User: How does a binder cover a site where exposed hydrophobic side chains lie right beside charges of both signs? The target is a DUF1476 domain-containing protein from Aurantimonadaceae, and the binder is a helical minibinder of 92 residues.

Target: MSLNDRGHDHEGRYAHDEERKFRIEARATKLLGLWAAGKLGKTGTDGEAYAAQLVNLDLGAAGPQDVFARIRADFDAAGVQQSDHQIERHRTECLEEAEKQVAAS

Starting binder: GPMEIMDAARGQRKILKEFAKIANPETKKYIKKLLEELDDVQAKTIQKILKVLDNPDLSDEEREKKFADLKKDAQGDTDKILRKARRAMRKQ

Here is the predicted structure of the unmutated complex.
Amino acid sequence: MSLNDRGHDHEGRYAHDEERKFRIEARATKLLGLWAAGKLGKTGTDGEAYAAQLVNLDLGAAGPQDVFARIRADFDAAGVQQSDHQIERHRTECLEEAEKQVAAS
Amino acid sequence: GPMEIMDAARGQRKILKEFAKIANPETKKYIKKLLEELDDVQAKTIQKILKVLDNPDLSDEEREKKFADLKKDAQGDTDKILRKARRAMRKQ
């Protein structure tokens, strides 16, 4: 196998891997946002808007720690009884589900 | 790629946040408005990226071209915002 063949395959696979990671992250954060919206009593288009705000925060600003902080603040303000551990566990579950959904598409 | 497009705006956001910390009250209010504009640019750019990634009809080359265009557009928009912020800071 020549270096050109390996280099070309590596660049193409690398680009596809980055694209897949971006899709998975966006999908996982959308799922987490919809779950959090549900806890906040937001449904339909309000829930979708809340999830979209978290996706934009995650991918545009600073990533998952800022998403966590936003959910934590919103839950505290609304009196939602979800611990930090429960939020983190659900984020992990959303990543796993997002991987399945992106792979199926 | 997609993450590359987002990296530039992330740096500029940090700069604007630092400006807001040291600005006088009137300038701080303006800087916070510019941060909202930056967030809007990022949100629109993310949606455009996802639209490109979700289009099964695009070749690898077509996607790269669209990403290059999106990066250039986002950099232009965010550079304009940063220039406004720097001008405001110089005038305070």

Model: It has to bury the greasy surface while leaving the charges with partners or water. At the start, binder helices 1 and 2 cover the target's Phe22, helix 2 extends across Leu59 and Asn56, and helix 3 faces Glu19. Each effect reflects how a structure prediction model rates the interface, so structures and outcomes alike are computed rather than measured.

User: What happens with Q42H and L53K?

Model: The variant ranks far lower than the start, and the model cannot place it reliably. Both positions are on helix 2, where Gln42 hydrogen-bonds to the target's Gly60 backbone and Leu53 rests against Glu19, Phe22 and Arg23. A lysine between that ring and an arginine is plausibly costly, though Q42H may contribute.

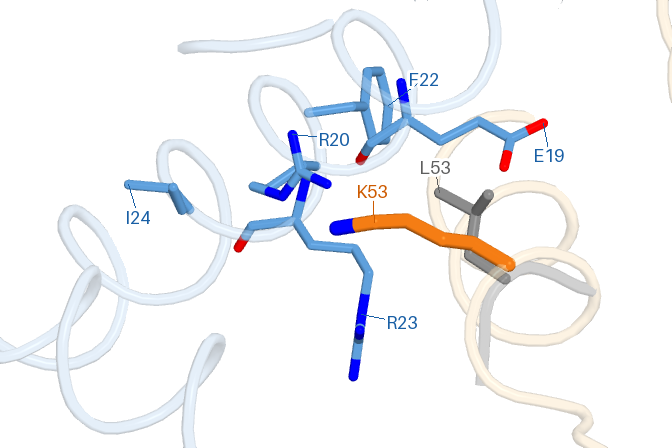
L53K, overlaid on the earlier pose, with the old side chain gray, the new one orange, and target residues including Glu19, Phe22 and Arg23 blue. Throughout, dashed lines are the polar contacts of just the one model drawn; the description keeps to bonds found in a majority of the models.

User: And E4Q, I46Y and D54Q?

Model: They score far below the start, with no dependable binding geometry. On helix 2, Ile46 fits against the target's Asn56 and Leu59, and Asp54 pairs with Arg23, while Glu4 on helix 1 only grazes Glu18. Tyrosine may be too bulky, and glutamine cannot supply the charge for a salt bridge.

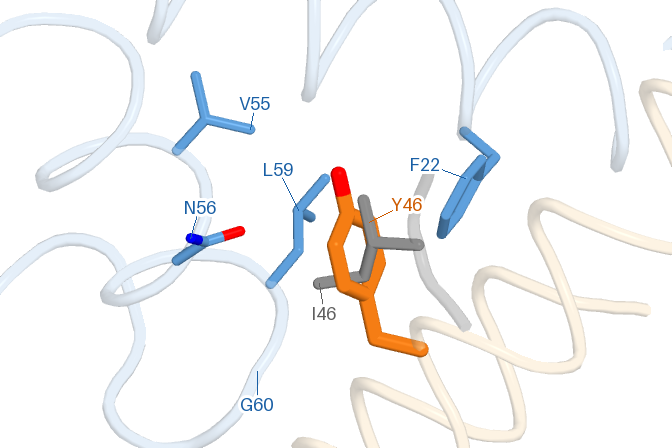
I46Y among target residues Phe22, Asn56 and Leu59.

User: How do P2S, R10H and D60Q fare?

Model: The predicted effect is strongly negative, and the binder's placement becomes uncertain. In the start, Pro2 on helix 1 lies against the target's Glu19 and Phe22, Arg10 meets Ala61, and Asp60 on helix 3 brushes His16. Serine may cover Phe22 less well than proline's nonpolar ring, but the changes cannot be separated.

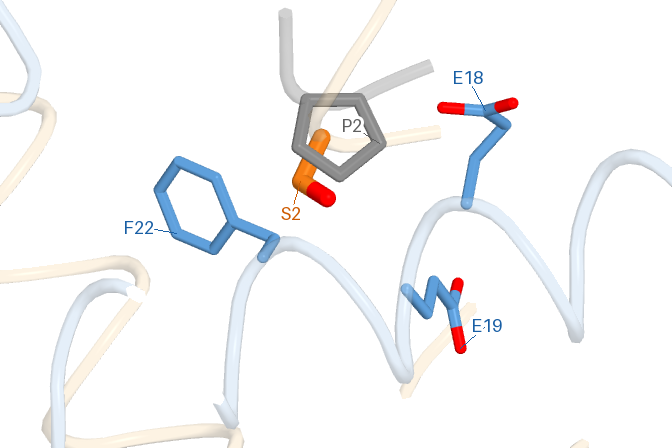
P2S beside target residues Glu18, Glu19 and Phe22.

User: What about I46Y with Q47H and D60Y?

Model: This step comes out far behind the start and yields no trustworthy complex. The binder's Gln47 has no steady contact to lose, and Asp60 very little. Crowding by Tyr46 against the target's Asn56 and Leu59 is therefore a reasonable suspicion, this time with the binder's Asp54 intact.

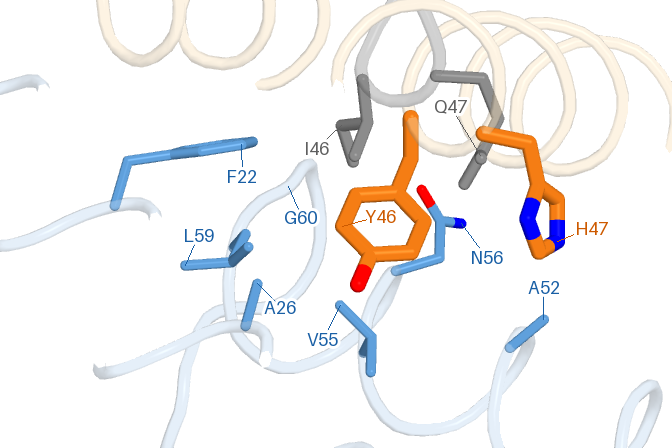
I46Y and Q47H with target residues including Ala52, Asn56 and Leu59.

User: What do D60E and R63F do?

Model: By the model, they make the design much less likely to bind than the start, and no clear pose emerges. Arg63 on helix 3 forms a salt bridge with the target's Glu19, which phenylalanine cannot replace. That seems a likelier cause than lengthening the acid at position 60.

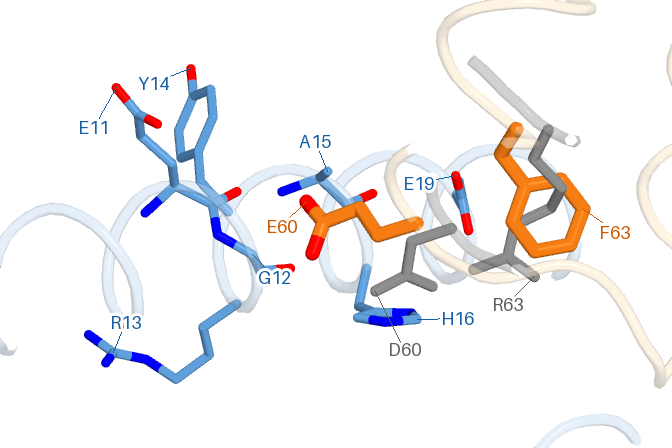
R63F and D60E, superimposed on the earlier pose, near target residues Ala15, His16 and Glu19.

User: Suppose the changes are A43K and F67R.

Model: The pair ranks far below the start. Lys43 on helix 2 still touches the target's Asn56, and Arg67 on helix 3 keeps the packing against Glu19 while adding a salt bridge. The binder's Met6 also gains contact with Leu59. However, its Arg63 loses Glu19, Met3 leaves Phe22, and Gln42 loses its hydrogen bond to Gly60. The new salt bridge may simply displace the old one.

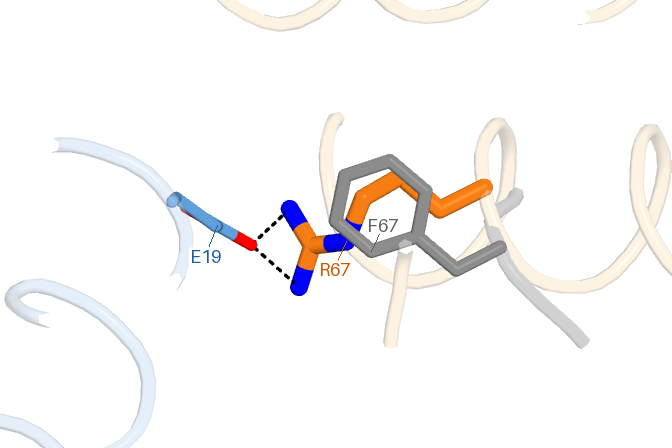
F67R next to the target's Glu19.

User: And D39N, R63K and E64Q?

Model: This variant ranks higher than the start and becomes the best design so far, so all three changes carry forward. Asn39 on helix 2 makes a backbone hydrogen bond with the target's Asn56, where aspartate has no steady contact. On helix 3, Lys63 preserves the salt bridge to Glu19, Gln64 removes a negative charge close to that same glutamate, and Asp60 settles against His16. Relief of repulsion is a sensible explanation, though no change is tested alone.

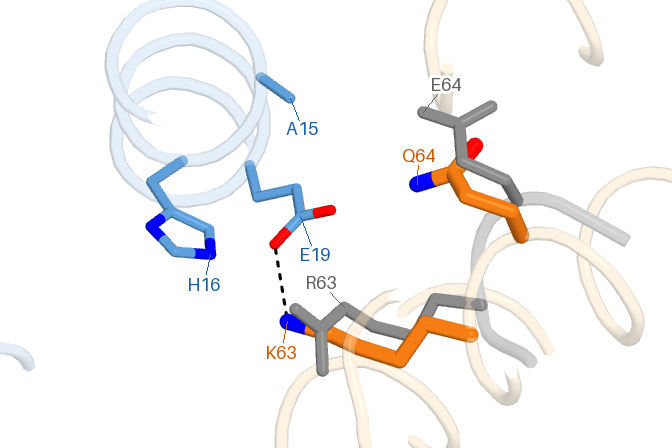
R63K and E64Q facing target residues Ala15, His16 and Glu19.

User: From there, what about P2W, M6Y and K63H?

Model: They score far below the best design so far, leaving the docking unresolved. Before the changes, Pro2 nestles against the target's Glu18, Glu19 and Phe22, and Met6, also on helix 1, skims Phe22, Leu59 and Gly60. Large rings may not fit there, and a mostly neutral His63 is a poor substitute for lysine opposite Glu19.

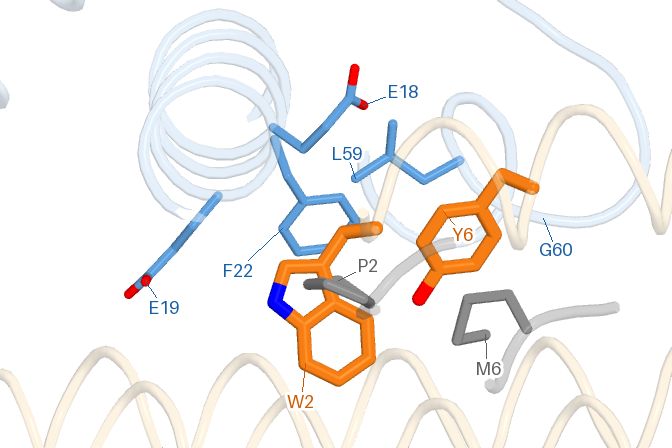
P2W and M6Y with target residues including Glu18, Phe22 and Leu59.

User: How does the model treat A43N, D60L and K63Y?

Model: It ranks them far lower and finds no convincing arrangement. In the best design so far, Ala43 lightly touches the target's Asn56, Asp60 hydrogen-bonds to His16, and Lys63 pairs with Glu19. Leucine cannot make that side-chain hydrogen bond, nor tyrosine that salt bridge, so helix 3 probably loses its polar anchors.

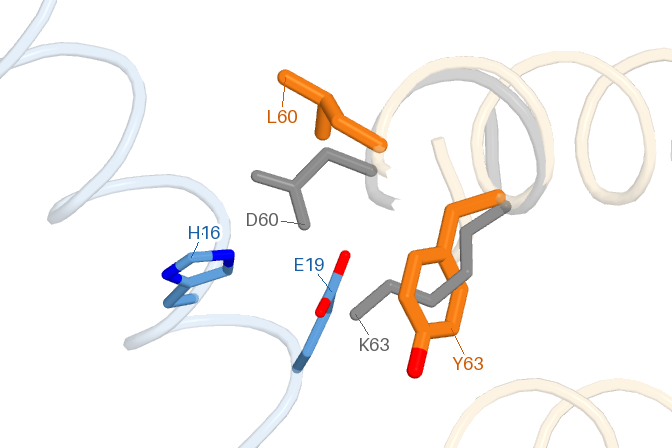
D60L and K63Y, laid over the earlier pose, beside target residues His16 and Glu19.

User: What follows from P2K and R10V?

Model: The predicted effect is large and negative, with the pose in doubt. The binder's Arg10 hydrogen-bonds to the target's Leu59 backbone and leans on Ala61, a reach that valine lacks. Lysine at position 2 might seem to suit Glu18 and Glu19, but proline's compact fit may matter more.

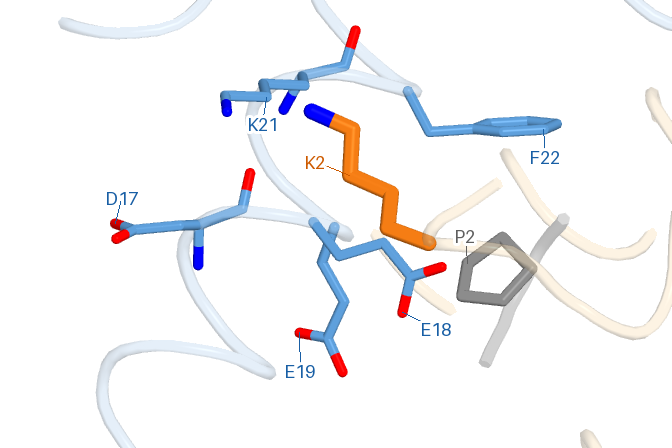
P2K, overlaid on the earlier pose, near target residues Glu18, Glu19 and Phe22.

User: And G1R with A43L?

Model: That comes out far behind the best design so far, without a reliable placement. The binder's terminal Gly1 only grazes the target's Glu18, as Ala43 does Asn56. Such light contacts do not explain so large a drop.

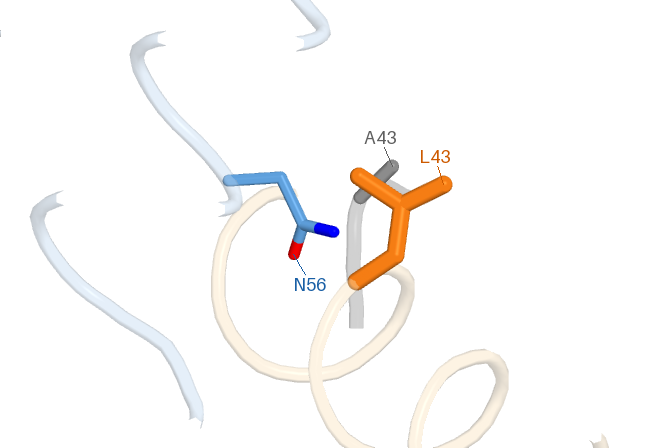
A43L beside the target's Asn56.

User: What about R10K and I46K?

Model: Binding becomes much less likely, by the model, and the complex is poorly defined. Lys46 puts a charge where isoleucine packs against the target's Asn56 and Leu59, and burying it would mean shedding water. Lys10 keeps arginine's charge but may miss its hydrogen bond to the Leu59 backbone.

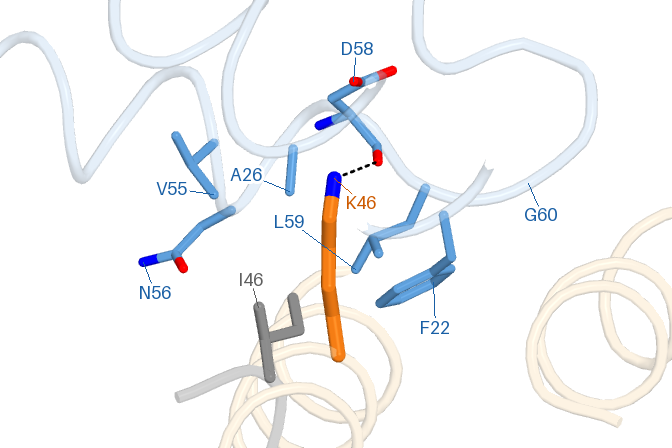
I46K among target residues including Phe22, Asn56 and Leu59.

User: How do M6Y and L53G compare?

Model: They rank far below the best design so far, and the model settles on no firm pose. Glycine removes the side chain covering the target's Glu19, Phe22 and Arg23, and it tends to loosen helices. Tyrosine in place of the binder's lightly engaged Met6 may also crowd the interface.

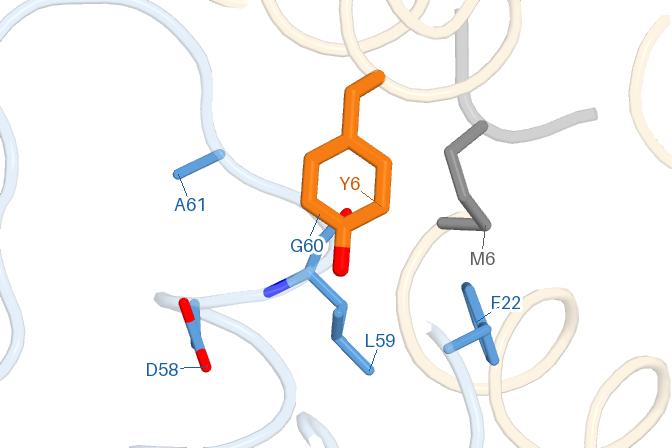
M6Y, superimposed on the earlier pose, near target residues Phe22, Leu59 and Gly60.

User: What is the effect of R10Y and R13M?

Model: The ranking is essentially unchanged, and neither is kept. On helix 1, Tyr10 trades the hydrogen bond to the target's Leu59 for packing across Gly60 and Ala61, while Met13 gives up a faint touch on Ala61. The binder's Gln42 also loses its bond to Gly60. A flat ring may compensate on this small-residue surface, so arginine is evidently not essential at position 10.

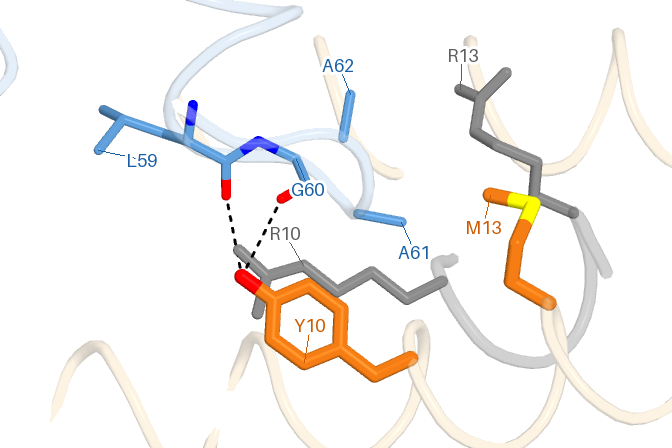
R10Y and R13M alongside target residues Leu59, Gly60, Ala61 and Ala62.

User: And M3Q with A9F?

Model: The pair comes out far ahead in the prediction, and both join the best design so far. On helix 1, Met3 lies against the target's Phe22, whereas Gln3 packs against Glu18 and makes a backbone hydrogen bond with it. The binder's Met6 now rests on Leu59 and Arg10 on Gly60, Gln42 shifts from Gly60 to the Asn56 backbone, and Pro2 leaves Glu19. Phe9 has no steady target contact but could influence how the helices sit, so neither change earns sole credit.

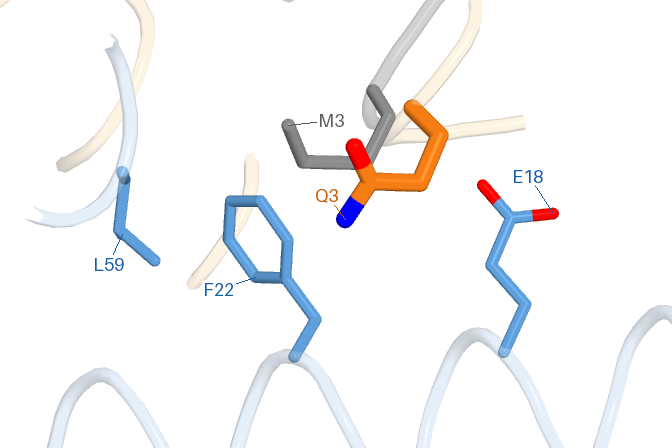
M3Q with target residues Glu18, Phe22 and Leu59.

User: What about A43L and L53F?

Model: They score below the best design so far and are dropped. Leu43 keeps the backbone hydrogen bond with the target's Asn56 and adds packing there and on Ala52, while Phe53 meets the same residues as leucine. Yet the binder's Asp54 loses its salt bridge to Arg23, and packing disappears between Pro2 and Glu18 and between Asp60 and His16. The extra bulk may push those partners apart.

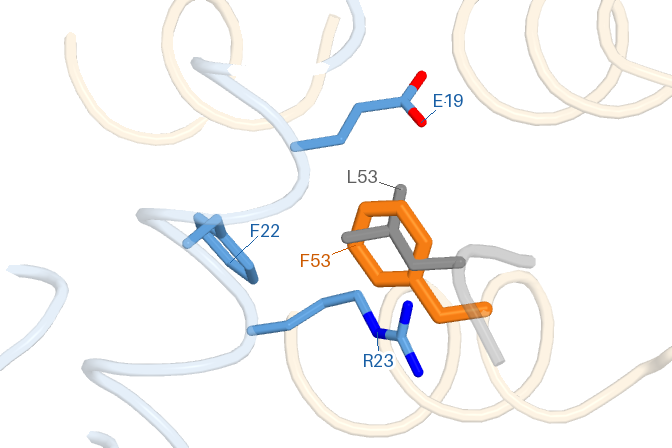
L53F against target residues Glu19, Phe22 and Arg23.

User: Which design is best overall?

Model: The one carrying M3Q, A9F, D39N, R63K and E64Q. It ranks far higher than the start, and its interface is predicted with confidence.

Final binder: GPQEIMDAFRGQRKILKEFAKIANPETKKYIKKLLEELNDVQAKTIQKILKVLDNPDLSDEEKQKKFADLKKDAQGDTDKILRKARRAMRKQ

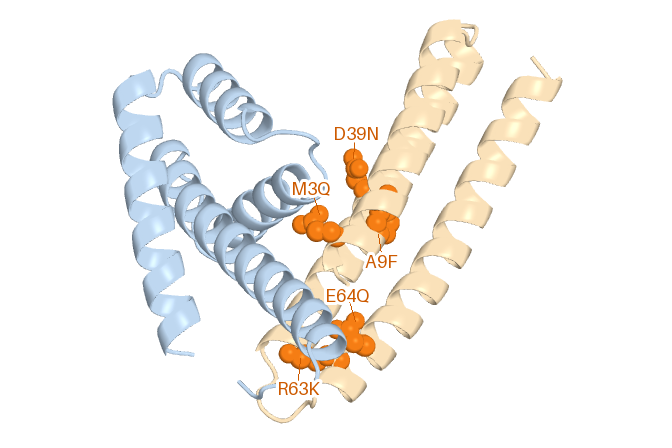
The whole final complex, with the target pale blue, the binder pale orange, and side chains that differ from the start as orange spheres.

User: What does this target want from a binder?

Model: The predictions favor a core of moderately sized nonpolar side chains. The binder's Pro2, Met6, Ile49, Leu50 and Leu53 surround the target's Phe22, while Met6 and Ile46 cover Leu59.

Around that core, they favor matched polar partners: the binder's Asp54 for the target's Arg23, Asp60 for His16, and a positive residue at 63 with a neutral amide at 64 for Glu19. Gln3 meets the target's Glu18, while Asn39, Gln42 and a small Ala43 hydrogen-bond with Asn56, largely through backbone groups. Binder position 10 accepts arginine or tyrosine near Gly60 and Ala61.

They disfavor designs that replace Pro2, put lysine or an aromatic ring at 46 or 53, put tyrosine at 6, enlarge Ala43, or remove the charge at 63. Since every step combines changes, these preferences are inferences, but they suggest judging any new contact by what it displaces elsewhere.